The target is a proline racemase from Actinomycetes, or possibly one domain of it: MRTNRLIQTVESHTEGLPVRVVTGGVGAFPGATMAERRDWFIAHSDDLRTFLMCEPRGNGWLSGAILQPPTRSDADWGVLFIEVTGVLPMCGAGTIAVATVLVETGMVRVEEPVTRIRLDTPIGLIVAEVAVRDGRAESVTIVNVPSYAHAWIRCPAKCRSRVAGAAEVPWSSSWVSRLSSSRS

The starting design is a 69-residue minibinder: MYRFVISKKEYPKFKKELMEEMDDIFDDGGMLILQKLINENGETEYFLFAATEKDAEKIRKKFGKYITN

Modelled complex:
């Protein structure tokens, strides 16, 4: 018998793309690695994914990220990326949103002018640097994308252009989150 | 849609009561989303989603004092 579940989320945007970050209520999925946890989630939690991502609570434009405890001692948080069609190996917009949410909610130690966040993902460790001013995230740079991950930065509606653009988008490039459009 | 706006001032009390009463109010295996939104101005808004109209009616009846929409 399962008790009722209260799923906690933080809603955010990366350059106008909505991202739903699950911050609580799901617990640690079984698995010794984030890739194993992804496989477990795919096999056992499709109802949770569809509940979070499909209409009426989501739609095909929504990206999702599920925070997990890390499986590696060199990571701050684990993460799985989800959407209406399934589980993604990686999501650039999702990574930016997760980093922003972690800073804005105090779920990591925040350092100024830059907070480094190490994310344990199914494809390996991803490092994000968040520019922080007055306790707020200003921008996010993904500074460590494994070379084998270039073809996997996509979402259903945009993945084809991003896969074709792996050579067109610098992998040390900055991705800017605009949860707050501070002009001050 | 079964999305409720929760009073920011009352949110901590609402969350505590919801978690204490969930199993008494809702059918087994139900799912609710307690959603925090950080809007374009950096301001926090709180929402509750129910999965079904049946659960939404229970929310309106039991937690109406916390709902602002």
């Amino acid at each position: 018998m399962r008790t009722n579940r209260l799923i906690q989320t933080v809603e955010s945007h990366t350059e106008g793309l909505p991202v739903r970050v699950v911050t609580g209520g799901v617990g640690a999925f079984p698995g010794a690695t984030m890739a194993e946890r992804r496989d477990w989630f795919i096999a056992h939690s499709d109802d949770l994914r569809t509940f979070l991502m499909c209409e009426p609570r989501g739609n095909g434009w929504l990206s999702g990220a599920i925070l997990q405890p890390p499986t590696r001692s060199d990571a701050d948080w684990g993460v799985l990326f989800i959407e209406v069609t399934g589980v993604l190996p990686m999501c650039g917009a999702g990574t930016i949103a997760v980093a922003t949410v972690l800073v804005e909610t105090g779920m990591v130690r925040v350092e100024e002018p830059v907070t480094r966040i190490r994310l344990d993902t199914p494809i390996g460790l991803i490092v994000a640097e968040v520019a922080v001013r007055d306790g707020r995230a200003e921008s996010v740079t993904i500074v460590n994308v494994p070379s084998y991950a270039h073809a996997w930065i996509r979402c259903p509606a945009k993945c084809r252009s991003r896969v074709a653009g792996a050579a067109e988008v610098p992998w040390s490039s900055s991705w800017v989150s605009r949860l707050s459009s501070s002009r001050s | 849609m079964y999305r409720f706006v929760i009073s920011k001032k009352e949110y901590p009390k609402f969350k505590k009561e919801l978690m204490e009463e969930m199993d008494d109010i809702f059918d087994d295996g139900g799912m609710l989303i307690l959603q925090k939104l950080i809007n374009e101005n950096g301001e926090t808004e709180y929402f509750l989603f129910a999965a079904t109209e049946k659960d939404a009616e229970k929310i309106r009846k039991k937690f109406g004092k916390y709902i602002t929409n």

The site centers on the target's strand from L6 to E11, the preceding loop from T3 to R5, helix residues L48 and F51, and loops carrying R57 and W175 to R178. All structures and binding outcomes here come from prediction, not measurement. Swaps are always in the binder, and each mutant is compared with the parent sequence, the best design so far.

## Mutant 1: L32Y, I33R, L34S

These swaps replace three consecutive hydrophobic residues in the binder's second strand. The starting design has no reliable placement on the target, so their contacts are unknown. The model says the set likely diminishes binding. The mutant cannot be placed either, leaving the drop unexplained.

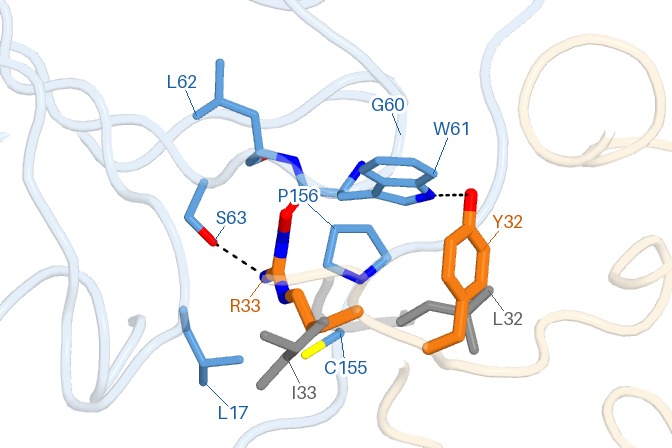
I33R and L32Y near target W61 and L62, with the parent overlaid on the mutant's pose, old side chains in gray, new ones in orange and target residues in blue. Dashes in these pictures mark polar contacts in a single prediction; only those that persist from model to model count as bonds in the text.

## Mutant 2: M19Q, L32E, L48R

Three hydrophobic residues with no known partners, in the first helix and the second and third strands, turn polar or charged. The interface is predicted to become weaker. Again, no dependable pose shows why.

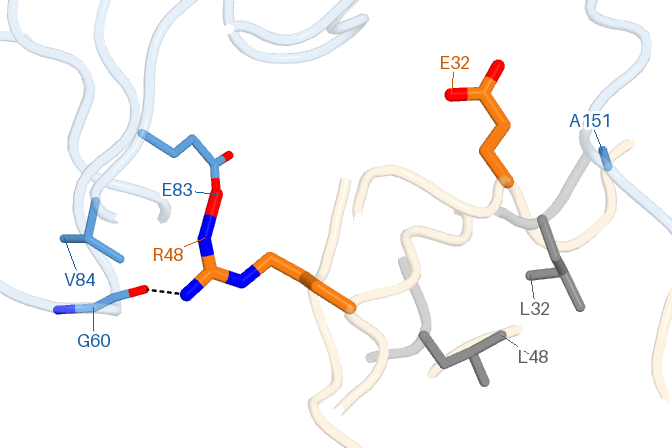
L32E and L48R near target E83 and V84, with the parent overlaid on the mutant's pose.

## Mutant 3: L34S, Q35A, G42M

Two second-strand side chains shrink, and a third-strand glycine becomes methionine. The prediction places this set below the parent sequence, with its position on the target still unresolved.

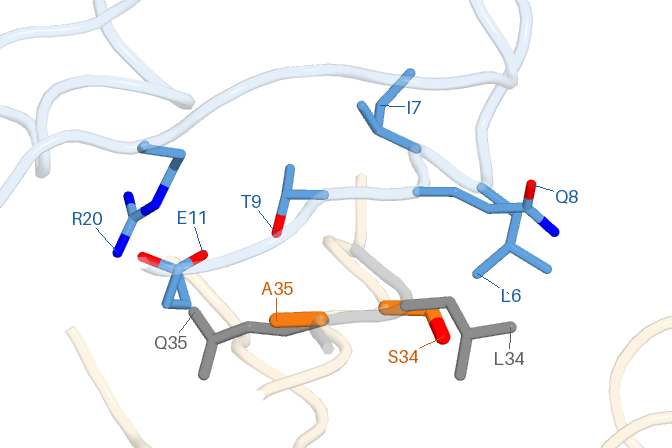
L34S and Q35A beside target I7, T9 and E11.

## Mutant 4: F26S, I33K, Q35T

A binder loop loses an aromatic ring, while the second strand takes a lysine and a threonine. This binder underperforms the parent sequence in the model, and offers no trustworthy contacts to interpret.

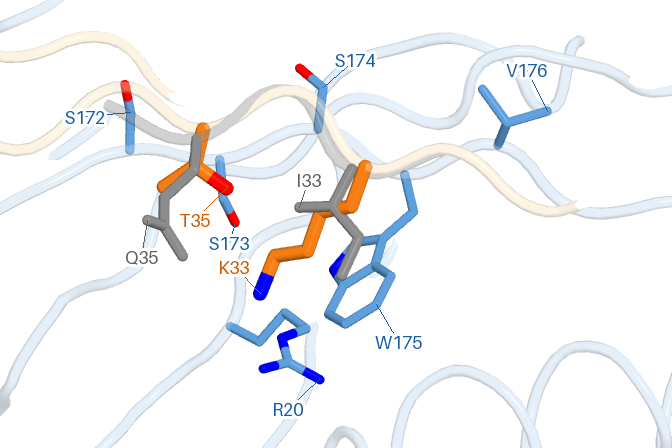
I33K and Q35T near target W175 and V176, with the parent overlaid on the mutant's pose.

## Mutant 5: G30N, K36M, F49E

A loop glycine becomes asparagine, the second strand loses a charge, and the third gains one. The thing to know about this set is that it greatly strengthens the predicted interaction. It becomes the parent sequence.

The binder now has a defined pose. M36 forms backbone hydrogen bonds with target T9 and E11, as neighboring strands do in a sheet, and rests against V10. The backbone of N30 bonds to target N4 and R5, while E49 only grazes target R57. No swap can be credited alone.

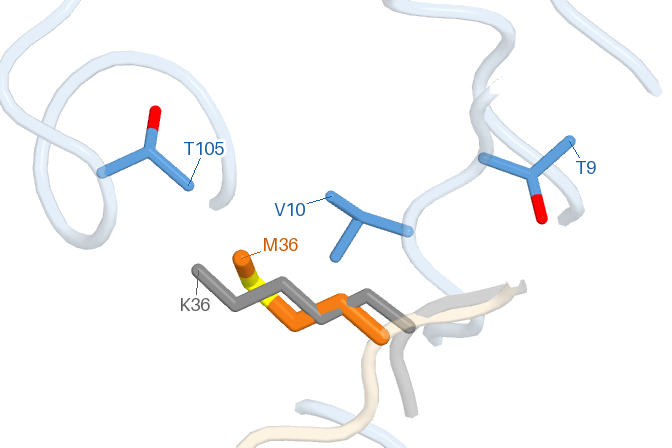
K36M beside target T9, V10 and T105.

## Mutant 6: M22I, M31L, Q35L

In the parent sequence, helix residue M22 lies against target N4, R5 and L6, loop residue M31 against target R5 and F51, and strand residue Q35 against target E11. The mutant's computed standing is lower.

The pose shifts, and I22 keeps only target L6. L31 and L35 retain their partners, and binder L34 picks up target Q8. The shorter, branched isoleucine may lack methionine's reach.

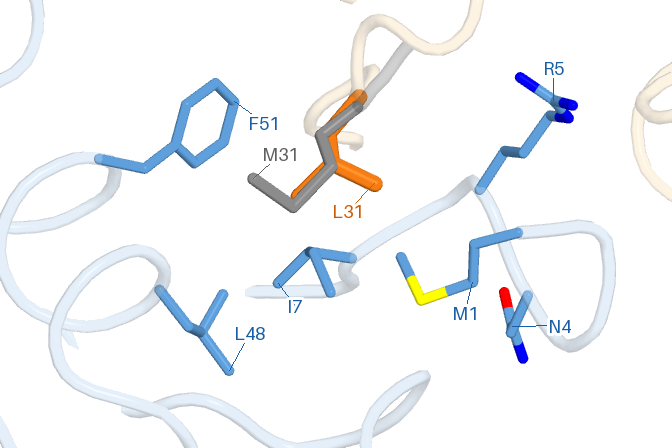
M31L near target R5, I7 and F51.

## Mutant 7: L32N, M36K, D55E

L32 pairs its backbone with target R5 and I7, and M36 with target T9 and E11 while touching V10. D55, in the second helix, has no lasting target contact. According to the model, these swaps likely enhance binding by a wide margin, and all three enter the parent sequence.

Both backbone pairings survive. N32 adds a hydrogen bond to the backbone of target R5, which leucine's side chain cannot make, and touches L6. As the binder resettles, F26 meets target R5 and L6, and M31 trades target R5 for I7. These gains may outweigh lost packing against target R57 and V10.

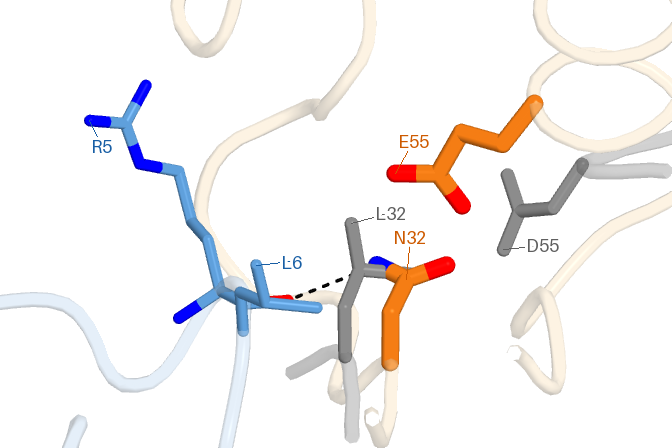
L32N and D55E, shown with target R5 and L6.

## Mutant 8: M31L, N32L, K36H

M31 nestles among target I7, L48 and F51, N32 bonds to target R5 and I7, and K36 pairs with target T9 and E11. With these swaps, the modelled interface becomes much weaker.

H36 adds contacts with target Q8, T9 and V10, but L31 leaves target I7 and L48, and L32 lacks the extra bond to target R5. Binder D23 and F26 also let go of that arginine. Loosening this end of the site probably costs more than histidine returns.

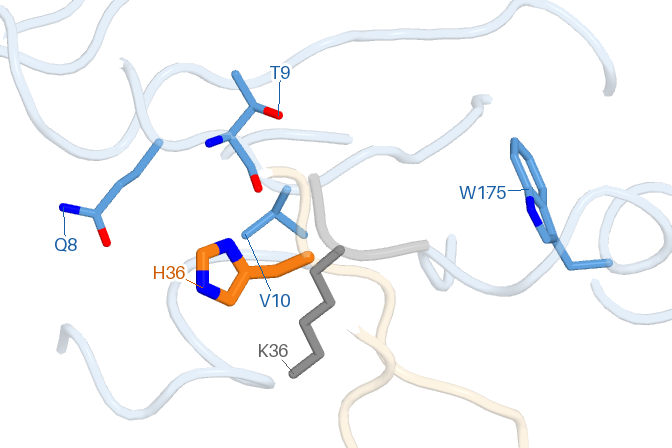
K36H beside target Q8, T9 and V10.

## Mutant 9: D28S, N32W, I38Y

Loop residue D28 touches target T3 and forms a salt bridge with R5, whose backbone binder N32 holds. Farther along the second strand, I38 leans on target W175. The prediction puts this set far below the parent sequence.

No reliable pose remains. Losing the salt bridge and crowding the strand with two large rings are both plausible causes.

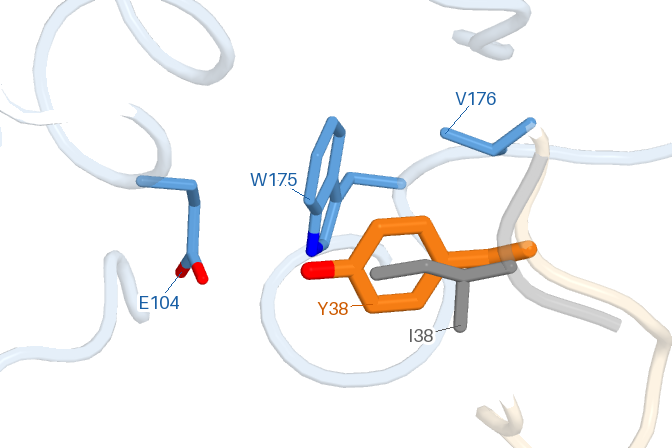
I38Y near target E104 and W175, with the mutant overlaid on the parent's pose.

## Mutant 10: M22F, F26I, E45R

M22 and F26 both cover target R5 and L6, while third-strand E45 forms a salt bridge with target R178. The binder bearing these swaps falls far short of the parent sequence in the model.

F22 keeps its partners, but I26 and R45 find none that last, and binder D28 loses its bridge to target R5. Both ends of the interface seem to suffer, with R45 possibly repelled by target R178.

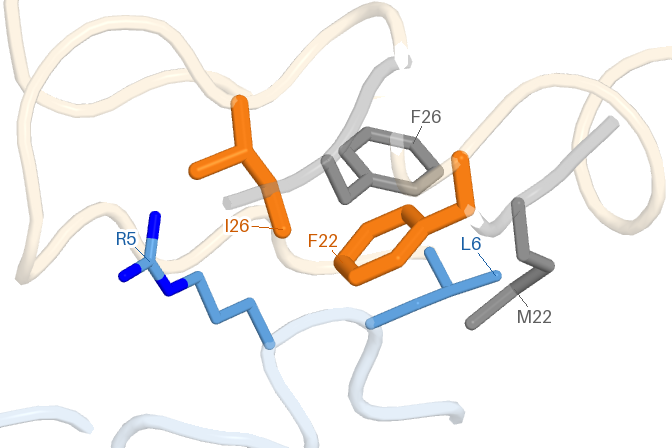
M22F and F26I near target R5 and L6.

## Mutant 11: D23L, Q35F, L37E

Helix residue D23 pairs its charge with target R5. In the second strand, Q35 hydrogen-bonds to target E11, and L37 sits among target E11, V176 and R178. The upshot is a sharply weakened predicted interaction.

The model can no longer place the binder. Two polar partners have turned hydrophobic, and E37 would bring a negative charge close to target E11, any of which could contribute.

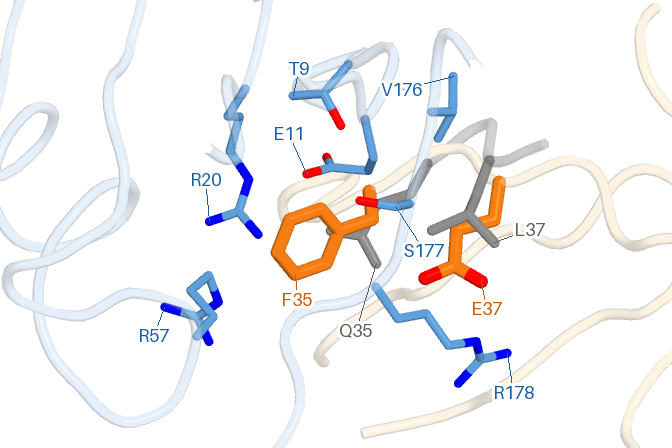
Q35F and L37E near target E11, V176 and R178, with the mutant overlaid on the parent's pose.

## Mutant 12: D27P, I33R, E45D

Loop residue D27 just brushes target R5, I33 fits against target I7, T9 and F51, and E45 reaches target R178. This set's computed standing is far behind the parent sequence.

The pose becomes uncertain. Arginine probably suits the largely hydrophobic patch poorly, though a stiffer loop or a shorter acid could also matter.

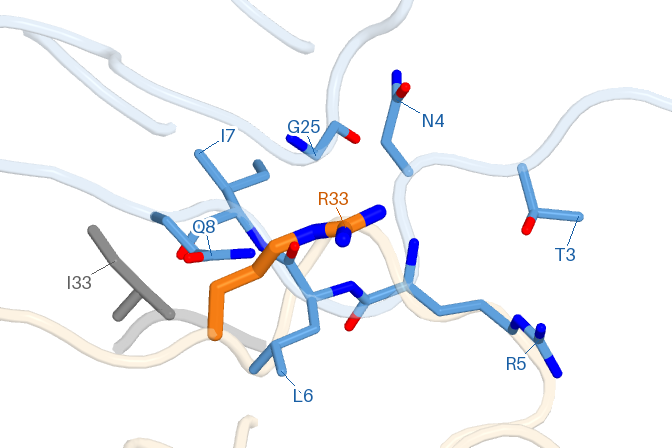
I33R near target R5, L6 and I7, with the mutant overlaid on the parent's pose.

## Mutant 13: K15T, K36R, I38M

Helix residue K15 hydrogen-bonds to target Q8, K36 pairs with target T9 and E11, and I38 touches target W175. The model suggests little or no effect on binding, so the parent sequence stays.

T15 loses its partner, R36 keeps the backbone bonds and adds target V10, and M38 moves to target V10 and E104. Gains and losses may cancel, or these side chains may matter little.

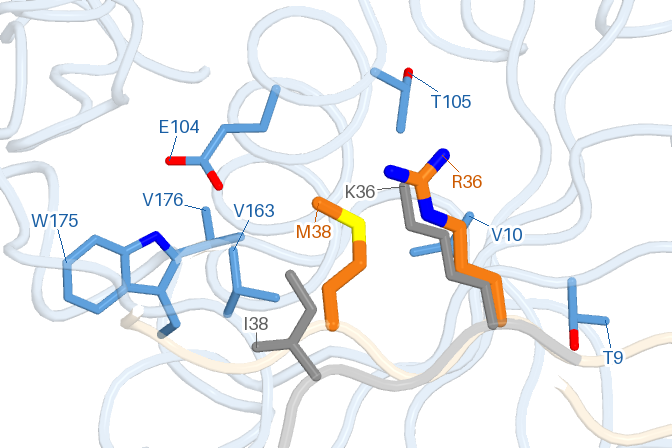
I38M and K36R near target V10, E104 and W175.

## Mutant 14: D28E, N30S, N32L

D28 bridges to target R5, N30 skims target N4 and R5, and N32 bonds to the target backbone while touching L6. Under these swaps, the interface is expected to become far weaker.

The binder shifts: E28 touches target R2, S30 makes backbone bonds with target N4 and R5, and L32 keeps only its backbone pairing. Binder D23 and F26 disengage as in mutant 8. That pattern points to the shared N32L, although it is never tested alone.

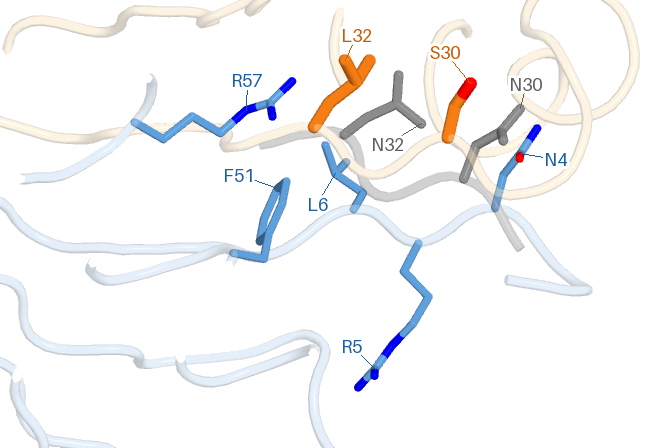
N32L and N30S beside target N4, R5 and L6.

## Mutant 15: M22Y, M31Q, F47D

M22 contacts target R5 and L6, M31 contacts target I7, L48 and F51, and third-strand F47 lies against target R178. The prediction ranks this set below the parent sequence.

Y22 adds a hydrogen bond to the backbone of target R5, but Q31 loses target L48, D47 finds no stable partner, and binder L18 leaves target L6. Reduced hydrophobic packing is a likely cost.

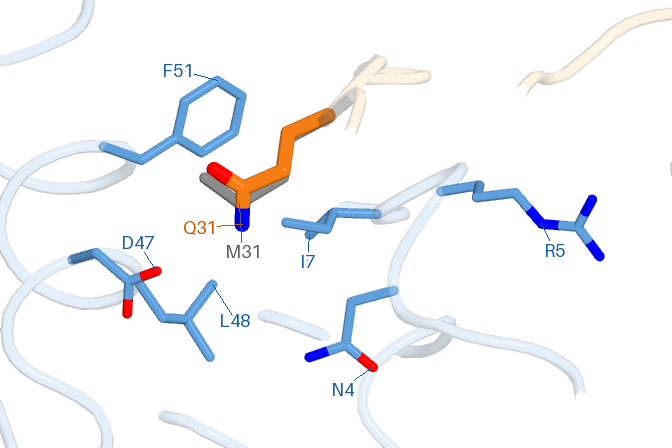
M31Q near target I7, L48 and F51.

## Mutant 16: M19R, D23A, E45R

M19 lightly touches target L6 and Q8, while D23 and E45 form salt bridges with target R5 and R178, respectively. This binder heavily underperforms the parent sequence in the model.

R19 stays peripheral in the shifted pose, and neither A23 nor R45 holds the target. The two missing salt bridges offer the simplest explanation.

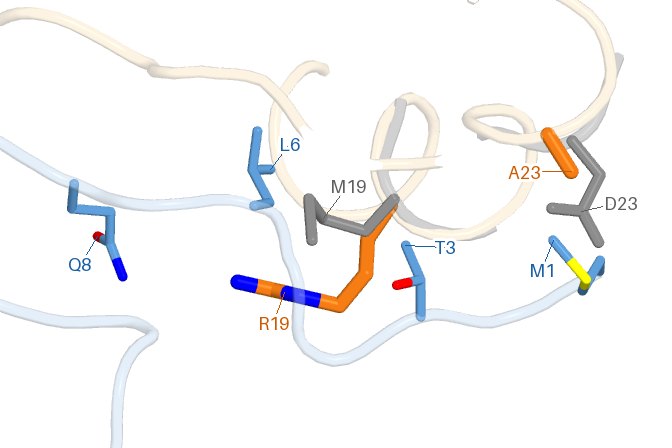
M19R and D23A near target T3, L6 and Q8, with the parent overlaid on the mutant's pose.

## What the predictions favor

The best design is mutant 7, predicted to bind far better than the start and differing from it by G30N, L32N, F49E and D55E: MYRFVISKKEYPKFKKELMEEMDDIFDDGNMNILQKLINENGETEYFLEAATEKEAEKIRKKFGKYITN

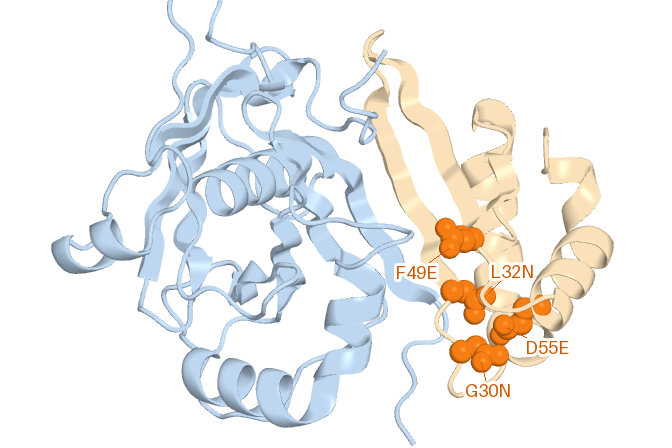
The final complex, with the target in pale blue, the binder in pale orange and side chains that differ from the start as orange spheres.

The predictions favor a binder strand that pairs with the target's R5 to E11 through the backbone at positions 32, 34 and 36. Asparagine appears to suit 32 because it adds its own hydrogen bond, while 36 keeps its pairing with several different side chains. Between them, Q35 hydrogen-bonds to target E11.

Around that strand, they favor hydrophobic packing: M31 and I33 against target I7 and F51, M22 and F26 over target R5 and L6, and L37 and F47 beside target R178. Acids complement the target's arginines, with binder D23 and D28 meeting R5, binder E45 meeting R178, and binder E49 meeting R57.

Because swaps come in sets, each preference is an inference. Still, the predictions argue against leucine or aromatics at 32, positive charge at 33 or 45, acids at 37 or 47, and giving up the ring at 26 or the aspartates at 23 and 28.